Designing a Minibinder Against Cas2

The target is the CRISPR-associated endoribonuclease Cas2, a protein that helps microbes store fragments of invading DNA as immune memory. The binding site is a face of beta strands and a neighboring loop, where hydrophobic side chains lie among polar and charged ones.

The target sequence is: MEVTYLVIYDITDDSLRNKVSDTLEDYGLERIQYSAFIGRLKRHRLGSLVEDLKTILNSKKATIDEKRNIQIFPLFELNLKTRIIIDANGGRKDGSKKNEEKRSVHIY

The starting binder, 72 residues long, is: MEFSPEFLAEARLVGYALAKGDPRISTEEAAEMFLEAYKEVVAETEGEGLDSSELIHRAVLRAHRNIRRLLN

Predicted complex (target, then binder):
């Protein structure tokens, strides 16, 4: 069963942004804006995509105020509890107070 | 065609993605173009048994194409 995914990202670092877009294209997603992609994936391929994106976002040390986030939305009936957020600004959302140099992935 | 509040929220998200970074079109305008494209896709594929995910996928790509043509 294939699901349509919308991928939106905000990534300051040019090299990381290019690696993310290349990876999305390699998975067969199509660009619909500078930082937005759409495409169909079988659900089991989503897991590998997420791991690849996590690896990319964690491949370089972050600077202060640098943005590194990716949001993946399954489209057919919106459910915000099932969206996937990959955020590499350091630390967990709502979890850690000492997270300026750490990166985390948060899935909602 | 009548849309649920949940589908309209999804349409606004699609509109945001389609309009992201382009000052020539608003999120609301792009969402409307997606909704119109969705109606067209549903009508054109009636009887083919496509699931809603496929219908949405085609509608997003159609809306993207239409926006590109509108804005050149």
């Amino acid at each position: 069963m294939e699901v349509t995914y919308l991928v939106i990202y905000d990534i300051t670092d040019d090299s990381l942004r290019n690696k993310v877009s290349d990876t999305l294209e390699d998975y067969g997603l199509e660009r619909i804006q500078y930082s937005a992609f759409i495409g169909r994936l079988k659900r089991h391929r989503l897991g590998s995509l997420v791991e690849d994106l996590k690896t990319i976002l964690n491949s370089k040390k972050a600077t202060i105020d640098e943005k590194r986030n990716i949001q993946i939305f399954p489209l057919f009936e919106l459910n915000l509890k099932t969206r996937i957020i990959i955020d590499a600004n350091g630390g967990r959302k709502d979890g850690s107070k000492k997270n300026e140099e750490k990166r985390s992935v948060h899935i909602y | 065609m009548e849309f649920s509040p949940e589908f309209l929220a999804e349409a606004r998200l699609v509109g945001y993605a389609l309009a992201k970074g382009d000052p020539r079109i608003s999120t609301e305008e792009a969402a409307e173009m997606f909704l119109e494209a969705y109606k067209e896709v549903v009508a054109e594929t009636e009887g083919e048994g496509l699931d809603s995910s496929e219908l949405i996928h085609r509608a997003v790509l159609r809306a993207h194409r239409n926006i590109r043509r509108l804005l050149n």

The binder meets this site mainly through helices 1 and 3. Each variant makes substitutions in the binder and is compared with the reference, the best design so far. Every structure and effect on binding here comes from prediction, so treat them as plausible guesses that have not been measured.

Problem: The binder's L13, in helix 1, rests against the target's L6, F73 and L78. What does L to F at position 13 do?

Solution: It is predicted to destabilize the complex, so leucine stays. The variant has no reliable pose to inspect, but a rigid ring may fit this hydrophobic patch less well than leucine does.

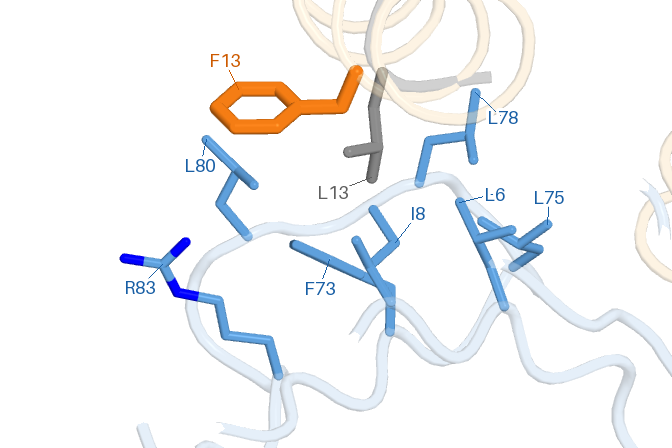
L to F at position 13, with the old side chain gray, the new one orange and target residues, including L6, F73 and L78, blue. In every panel, a dashed line is a polar contact in that particular model; the text goes by what most predictions agree on, which may be fewer bonds.

Problem: In helix 3, the binder's H57 lies against the target's T4, G39 and R40. How does H to Y at position 57 fare?

Solution: Tyrosine is predicted to stabilize the complex, and this variant becomes the reference. It keeps histidine's partners and adds the target's I38. The larger ring probably covers more of the strand surface, where the target's G39 has no side chain in the way.

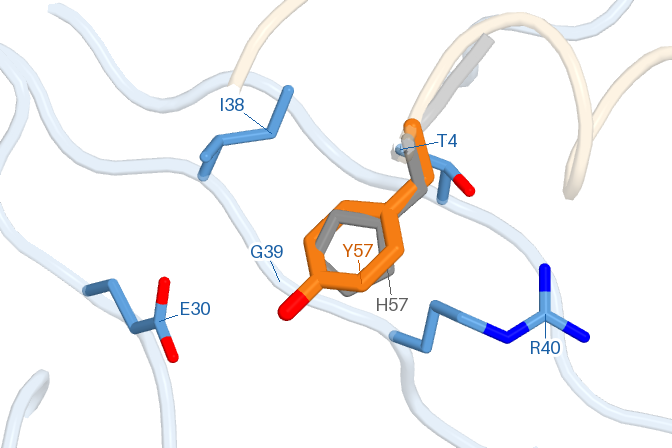
H to Y at position 57, beside the target's T4, I38, G39 and R40.

Problem: The binder's S53, in helix 3, hydrogen bonds with the target's T4 and the backbone of its L75. What follows from S to Y at position 53?

Solution: The prediction is a much less stable complex, and the reference keeps serine. No dependable pose emerges. In this particular sequence, the ring may fail to make up for the hydrogen bonds of serine's small hydroxyl group.

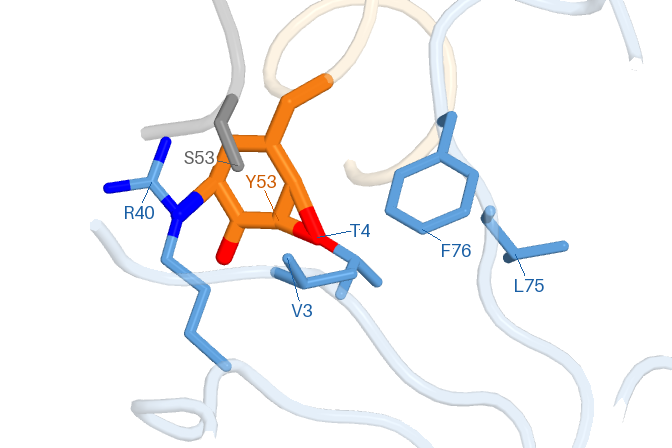
S to Y at position 53, near the target's V3, T4, L75 and F76.

Problem: The binder's loop residue D51 only grazes the target's R40. What happens with D to W at position 51?

Solution: This substitution is predicted to destabilize the complex greatly and is dropped. The binder's placement is uncertain, but a negative charge near the target's arginine may be useful even without close contact, and tryptophan replaces that charge with bulk.

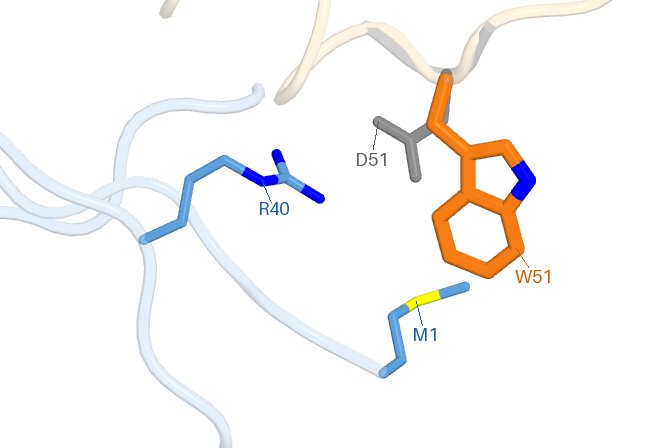
D to W at position 51, laid onto the earlier pose near the target's M1 and R40.

Problem: The binder's V60, in helix 3, sits against the target's I38. What is the effect of V to L at position 60?

Solution: Strong destabilization is predicted, so valine remains. There is no trustworthy pose, though the result suggests a tight space where even one extra carbon and different branching are hard to accommodate.

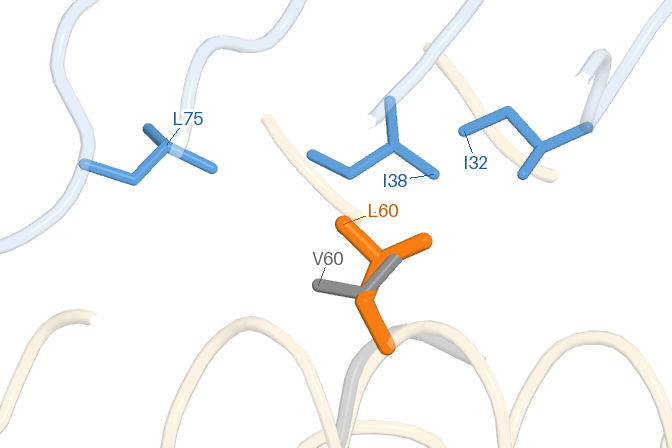
V to L at position 60, with the target's I32, I38 and L75.

Problem: In helix 1, the binder's A17 nestles against the target's L6 and I8. What comes of A to E at position 17?

Solution: The complex is predicted to be far less stable, and the variant is set aside. Its geometry is unresolved, but glutamate would probably push a longer, charged side chain into a close hydrophobic contact.

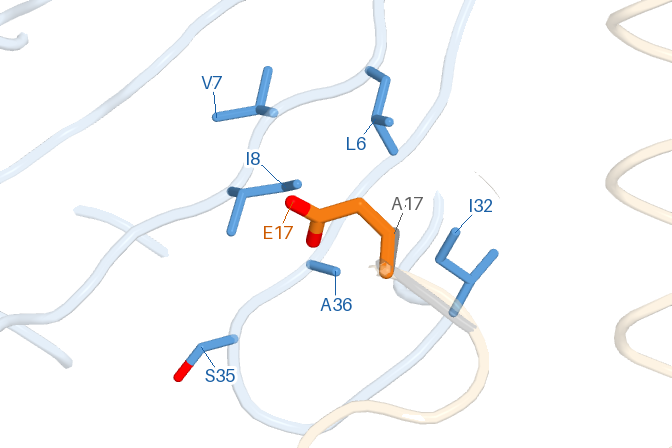
A to E at position 17, overlaid on the earlier pose by the target's L6, I8 and I32.

Problem: The binder's E54, in helix 3, leans on the target's R40. How does the complex respond to E to L at position 54?

Solution: Leucine is predicted to destabilize it severely, so glutamate stays. The binder cannot be placed with confidence. A reasonable inference is that the target's arginine favors an oppositely charged neighbor over a purely hydrophobic one.

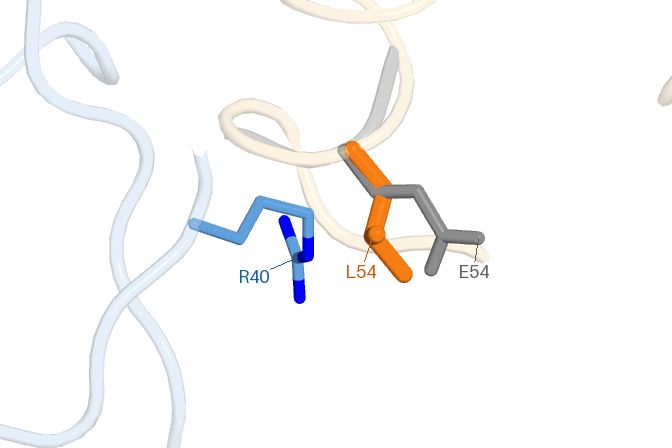
E to L at position 54, laid onto the earlier pose beside the target's R40.

Problem: The binder's E10, in helix 1, contacts the target's L75 and L78 and hydrogen bonds to the backbone of its F76. What does E to D at position 10 change?

Solution: Predicted stability is essentially unchanged, and the reference stands. The shorter aspartate only brushes the target's L75, F76 and E77, while the binder's D51 gains a salt bridge to the target's R40. Either that gain offsets the loss, or glutamate's contacts contribute little.

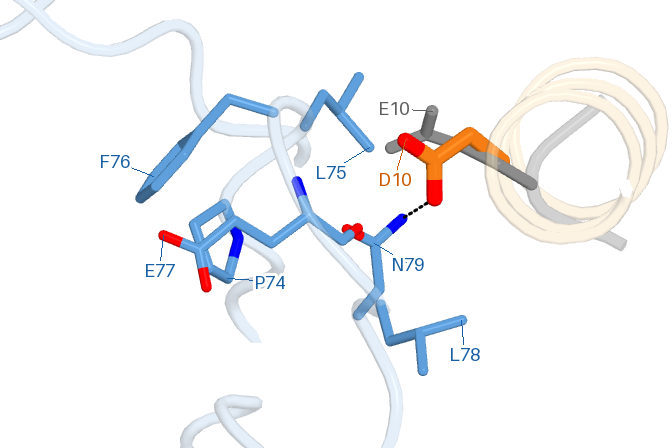
E to D at position 10, along the target's L75, F76, E77 and L78.

Problem: The binder's A17 presents its methyl group to the target's L6 and I8. What about A to S at position 17?

Solution: A large loss of stability is predicted, and alanine is retained. No reliable pose shows why. Taken with the glutamate result, it suggests that this spot has little tolerance for added size or for a polar group shut away from water.

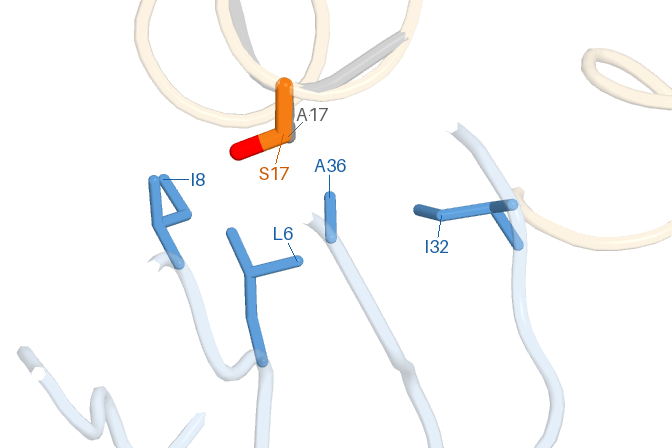
A to S at position 17, overlaid on the earlier pose among the target's L6, I8, I32 and A36.

Problem: The binder's Y57 covers the target's T4, I38, G39 and R40. Where does Y to I at position 57 lead?

Solution: It is predicted to destabilize the complex, so tyrosine carries on. Isoleucine keeps the other partners but misses the target's T4. The binder's S53, E54 and I56 also lose interactions, although its D51 gains a salt bridge. A broad ring seems to seat this stretch of helix better than a branched chain.

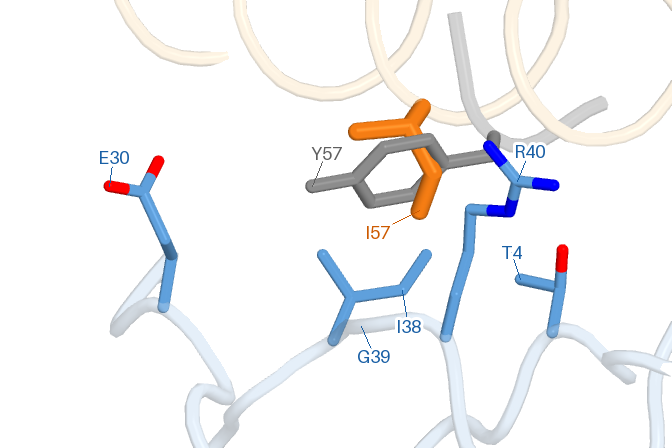
Y to I at position 57, facing the target's T4, I38, G39 and R40.

Problem: The binder's E10 touches the target's L75, F76 and L78, while its own R65, in helix 3, makes no lasting target contact. What do E to M at position 10 and R to N at position 65 do together?

Solution: The pair is predicted to stabilize the complex greatly, and both enter the reference. Methionine rests on the target's L75 without the old hydrogen bond, and asparagine finds no steady partner. A flexible, nonpolar chain may suit this largely hydrophobic loop, but neither substitution is tested alone, so the credit belongs to the pair.

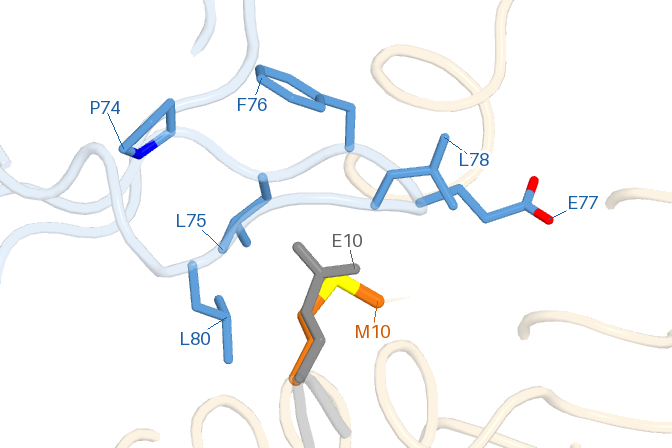
E to M at position 10, next to the target's L75, F76 and L78.

Problem: The binder's E54 contacts the target's R40, and the binder's Y57 spans the target's T4, I38, G39 and R40. What results from E to I at position 54 with Y to F at position 57?

Solution: Together they are predicted to destabilize the complex sharply, and neither is kept. The pose is uncertain. Losing the acid could be enough, as leucine at position 54 suggests, so the value of tyrosine's hydroxyl remains unknown.

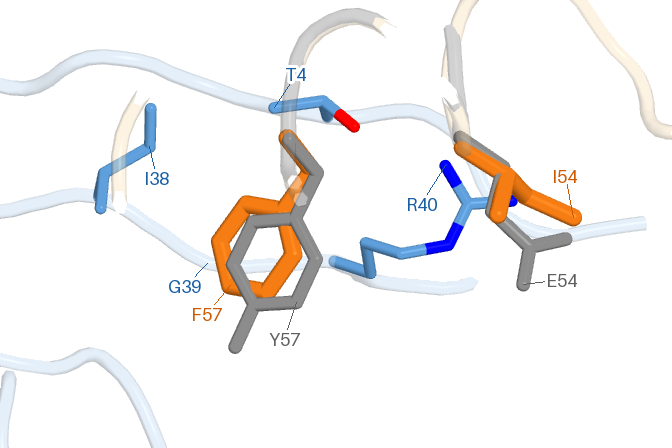
E to I at position 54 and Y to F at position 57, laid onto the earlier pose by the target's T4, I38, G39 and R40.

Problem: The binder's V60 still meets the target's I38. How does V to W at position 60 turn out?

Solution: The modelled complex is much less stable, leaving valine in place. As with leucine, no convincing pose appears, which fits the idea that larger side chains here hold helix 3 away from the strands.

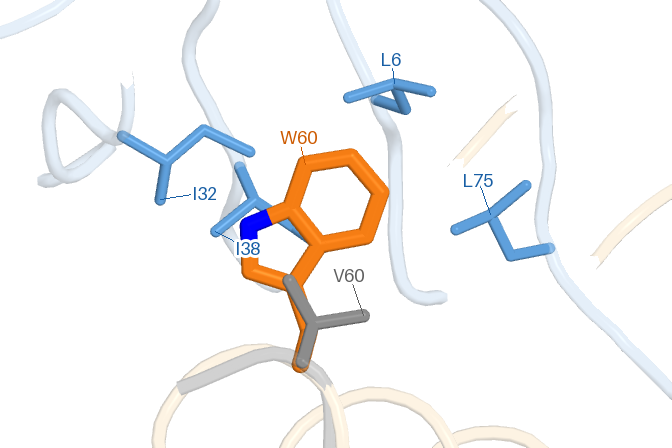
V to W at position 60, overlaid on the earlier pose with the target's L6, I32, I38 and L75.

Problem: In the current reference, the binder's L13 touches the target's L6 and F73. What is the result of L to Q at position 13?

Solution: Glutamine is predicted to destabilize the complex and is not adopted. It reaches the target's F73 but loses L6. Although close to leucine in size, it carries a polar amide that is probably a poorer match for these oily neighbors.

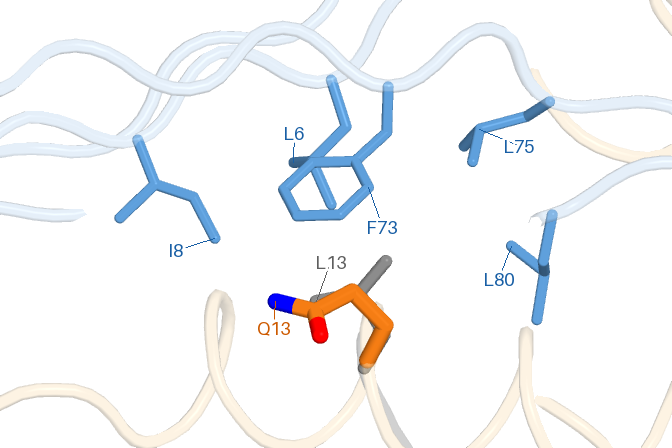
L to Q at position 13, near the target's L6, I8 and F73.

Problem: In helix 1, the binder's E6 skims the target's E77 and L78, and the binder's L13 contacts the target's L6 and F73. What happens with E to V at position 6 plus L to W at position 13?

Solution: The prediction is strong destabilization, so both are discarded. Valine only grazes the target's L78, and tryptophan keeps the target's F73 while trading L6 for I8. The binder's E54 gains a salt bridge to the target's R40. The bulky ring may disturb the packing, in line with phenylalanine here, but valine could share the blame.

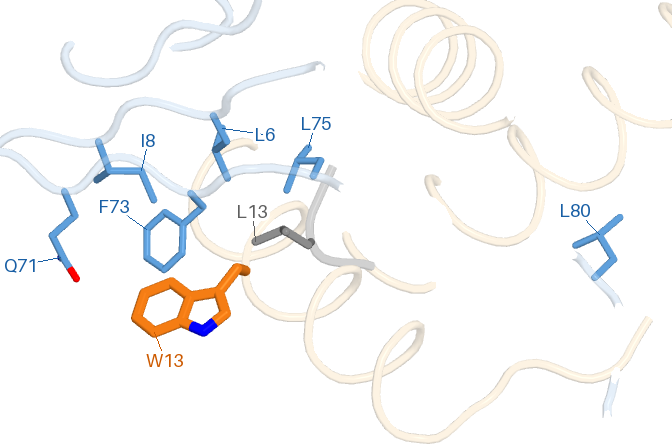
L to W at position 13, among the target's L6, I8 and F73.

Problem: The binder's S53 now hydrogen bonds with the target's T4, R40 and L75. With the binder's M10 and N65 in place, what does S to Y at position 53 do?

Solution: This time it is predicted to stabilize the complex, and the variant becomes the reference. Tyrosine lies against the target's V3, T4, L75 and F76, and its backbone still bonds to T4. The binder's E6, A9 and M10 gain contacts with the target's E77, L78 and F76 respectively, while the binder's K20 loses a hydrogen bond to the target's Q33.

Only positions 10 and 65 differ from the earlier tyrosine variant. Methionine and tyrosine both touch the target's L75 and F76, so they may form a joint hydrophobic surface. A substitution's predicted effect can reverse when the surrounding sequence changes.

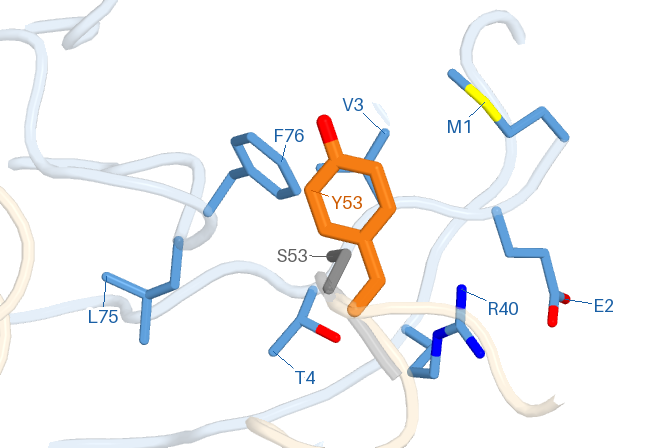
S to Y at position 53, surrounded by the target's V3, T4, R40, L75 and F76.

Problem: The binder's Y53 contacts the target's V3, T4, L75 and F76. How does Y to H at position 53 compare?

Solution: Histidine is predicted to destabilize the complex greatly, so tyrosine stays. It hydrogen bonds to the backbone of the target's T4 and L75 but no longer packs against them, and the binder's A9 and L61 lose contacts too. The binder's K20 regains its bond to the target's Q33. In this setting, tyrosine's wider coverage appears to be worth more than extra hydrogen bonds.

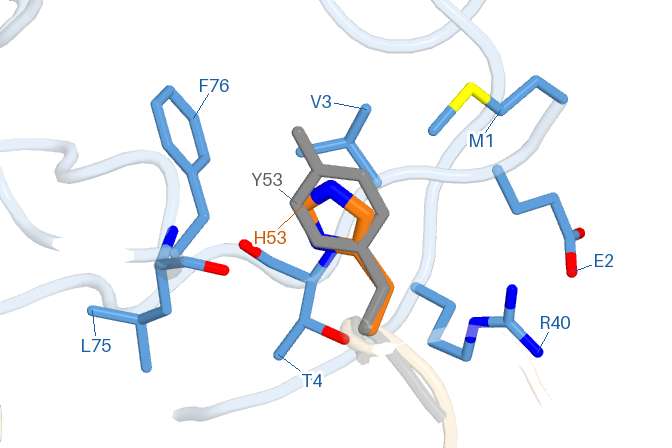
Y to H at position 53, with the target's V3, T4, L75 and F76.

Problem: The binder's L61, in helix 3, rests on the target's E30 and I38. What does L to F at position 61 bring?

Solution: A steep drop in stability is predicted, and leucine is kept. Yet phenylalanine holds both partners and adds the target's I32, while the binder's L13, K20 and Y57 also gain interactions. The contacts do not explain this result.

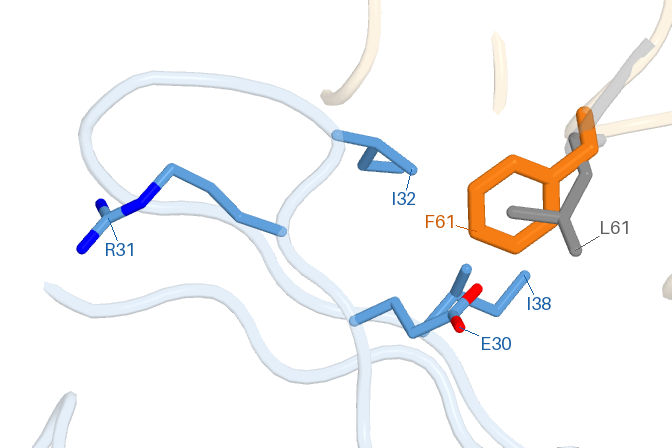
L to F at position 61, beside the target's E30, I32 and I38.

Problem: The binder's A19, in helix 1, lightly touches the target's Q33, and the binder's S52, in helix 3, just reaches the target's F76. What follows from A to K at position 19 with S to T at position 52?

Solution: The combination is predicted to destabilize the complex, and the reference is unchanged. Lysine's backbone hydrogen bonds to the target's Q33, and threonine settles against the target's F76. The binder's L13 and K20 gain contacts, but its E6 and A9 lose theirs with the target's E77 and L78. Helix 1 may shift unfavorably, though the two effects cannot be separated.

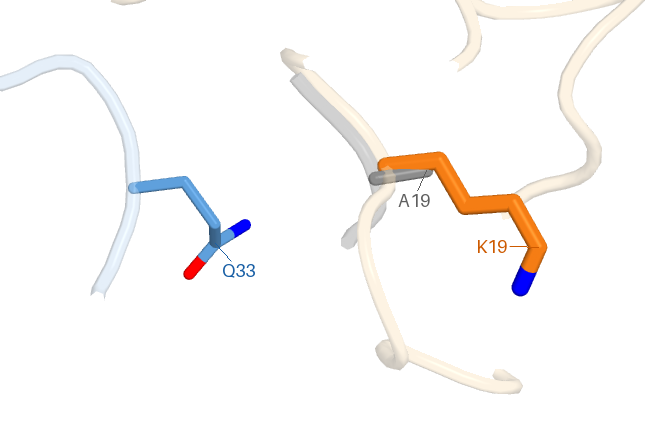
A to K at position 19, next to the target's Q33.

The best design overall carries E to M at position 10, S to Y at position 53, H to Y at position 57 and R to N at position 65. It is predicted to form a far more stable complex than the starting binder, with a confidently modelled interface.

Its sequence is: MEFSPEFLAMARLVGYALAKGDPRISTEEAAEMFLEAYKEVVAETEGEGLDSYELIYRAVLRAHNNIRRLLN

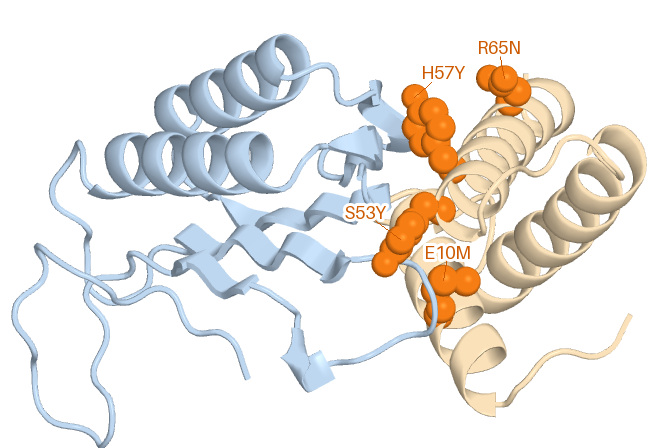
The whole final complex, with the target pale blue, the binder pale orange and the side chains that differ from the start as orange spheres.

For this target, the predictions favor a closely fitted hydrophobic face on two helices. On the binder's helix 1, that means leucine at position 13 and alanine at 17, covering the target's L6, I8 and F73. Methionine at 10 meets the target's L75, F76 and L78, and is favored in combination with asparagine at 65. On helix 3, the preferences are tyrosine at 57, compact valine at 60 and leucine at 61, all around the target's I38. Tyrosine at 53 is favored only once the binder's M10 and N65 are present.

The predictions also favor acids at binder positions 51 and 54, both of which form salt bridges with the target's R40 in the final model. The binder's A9, Y16, L18, K20, I56 and H64 add further contacts, but their preferences are untested. The changes to avoid are polar side chains at 13 or 17, extra bulk at 13, 60 or 61, hydrophobic replacements for the two acids, and trading the tyrosines for histidine at 53 or isoleucine at 57.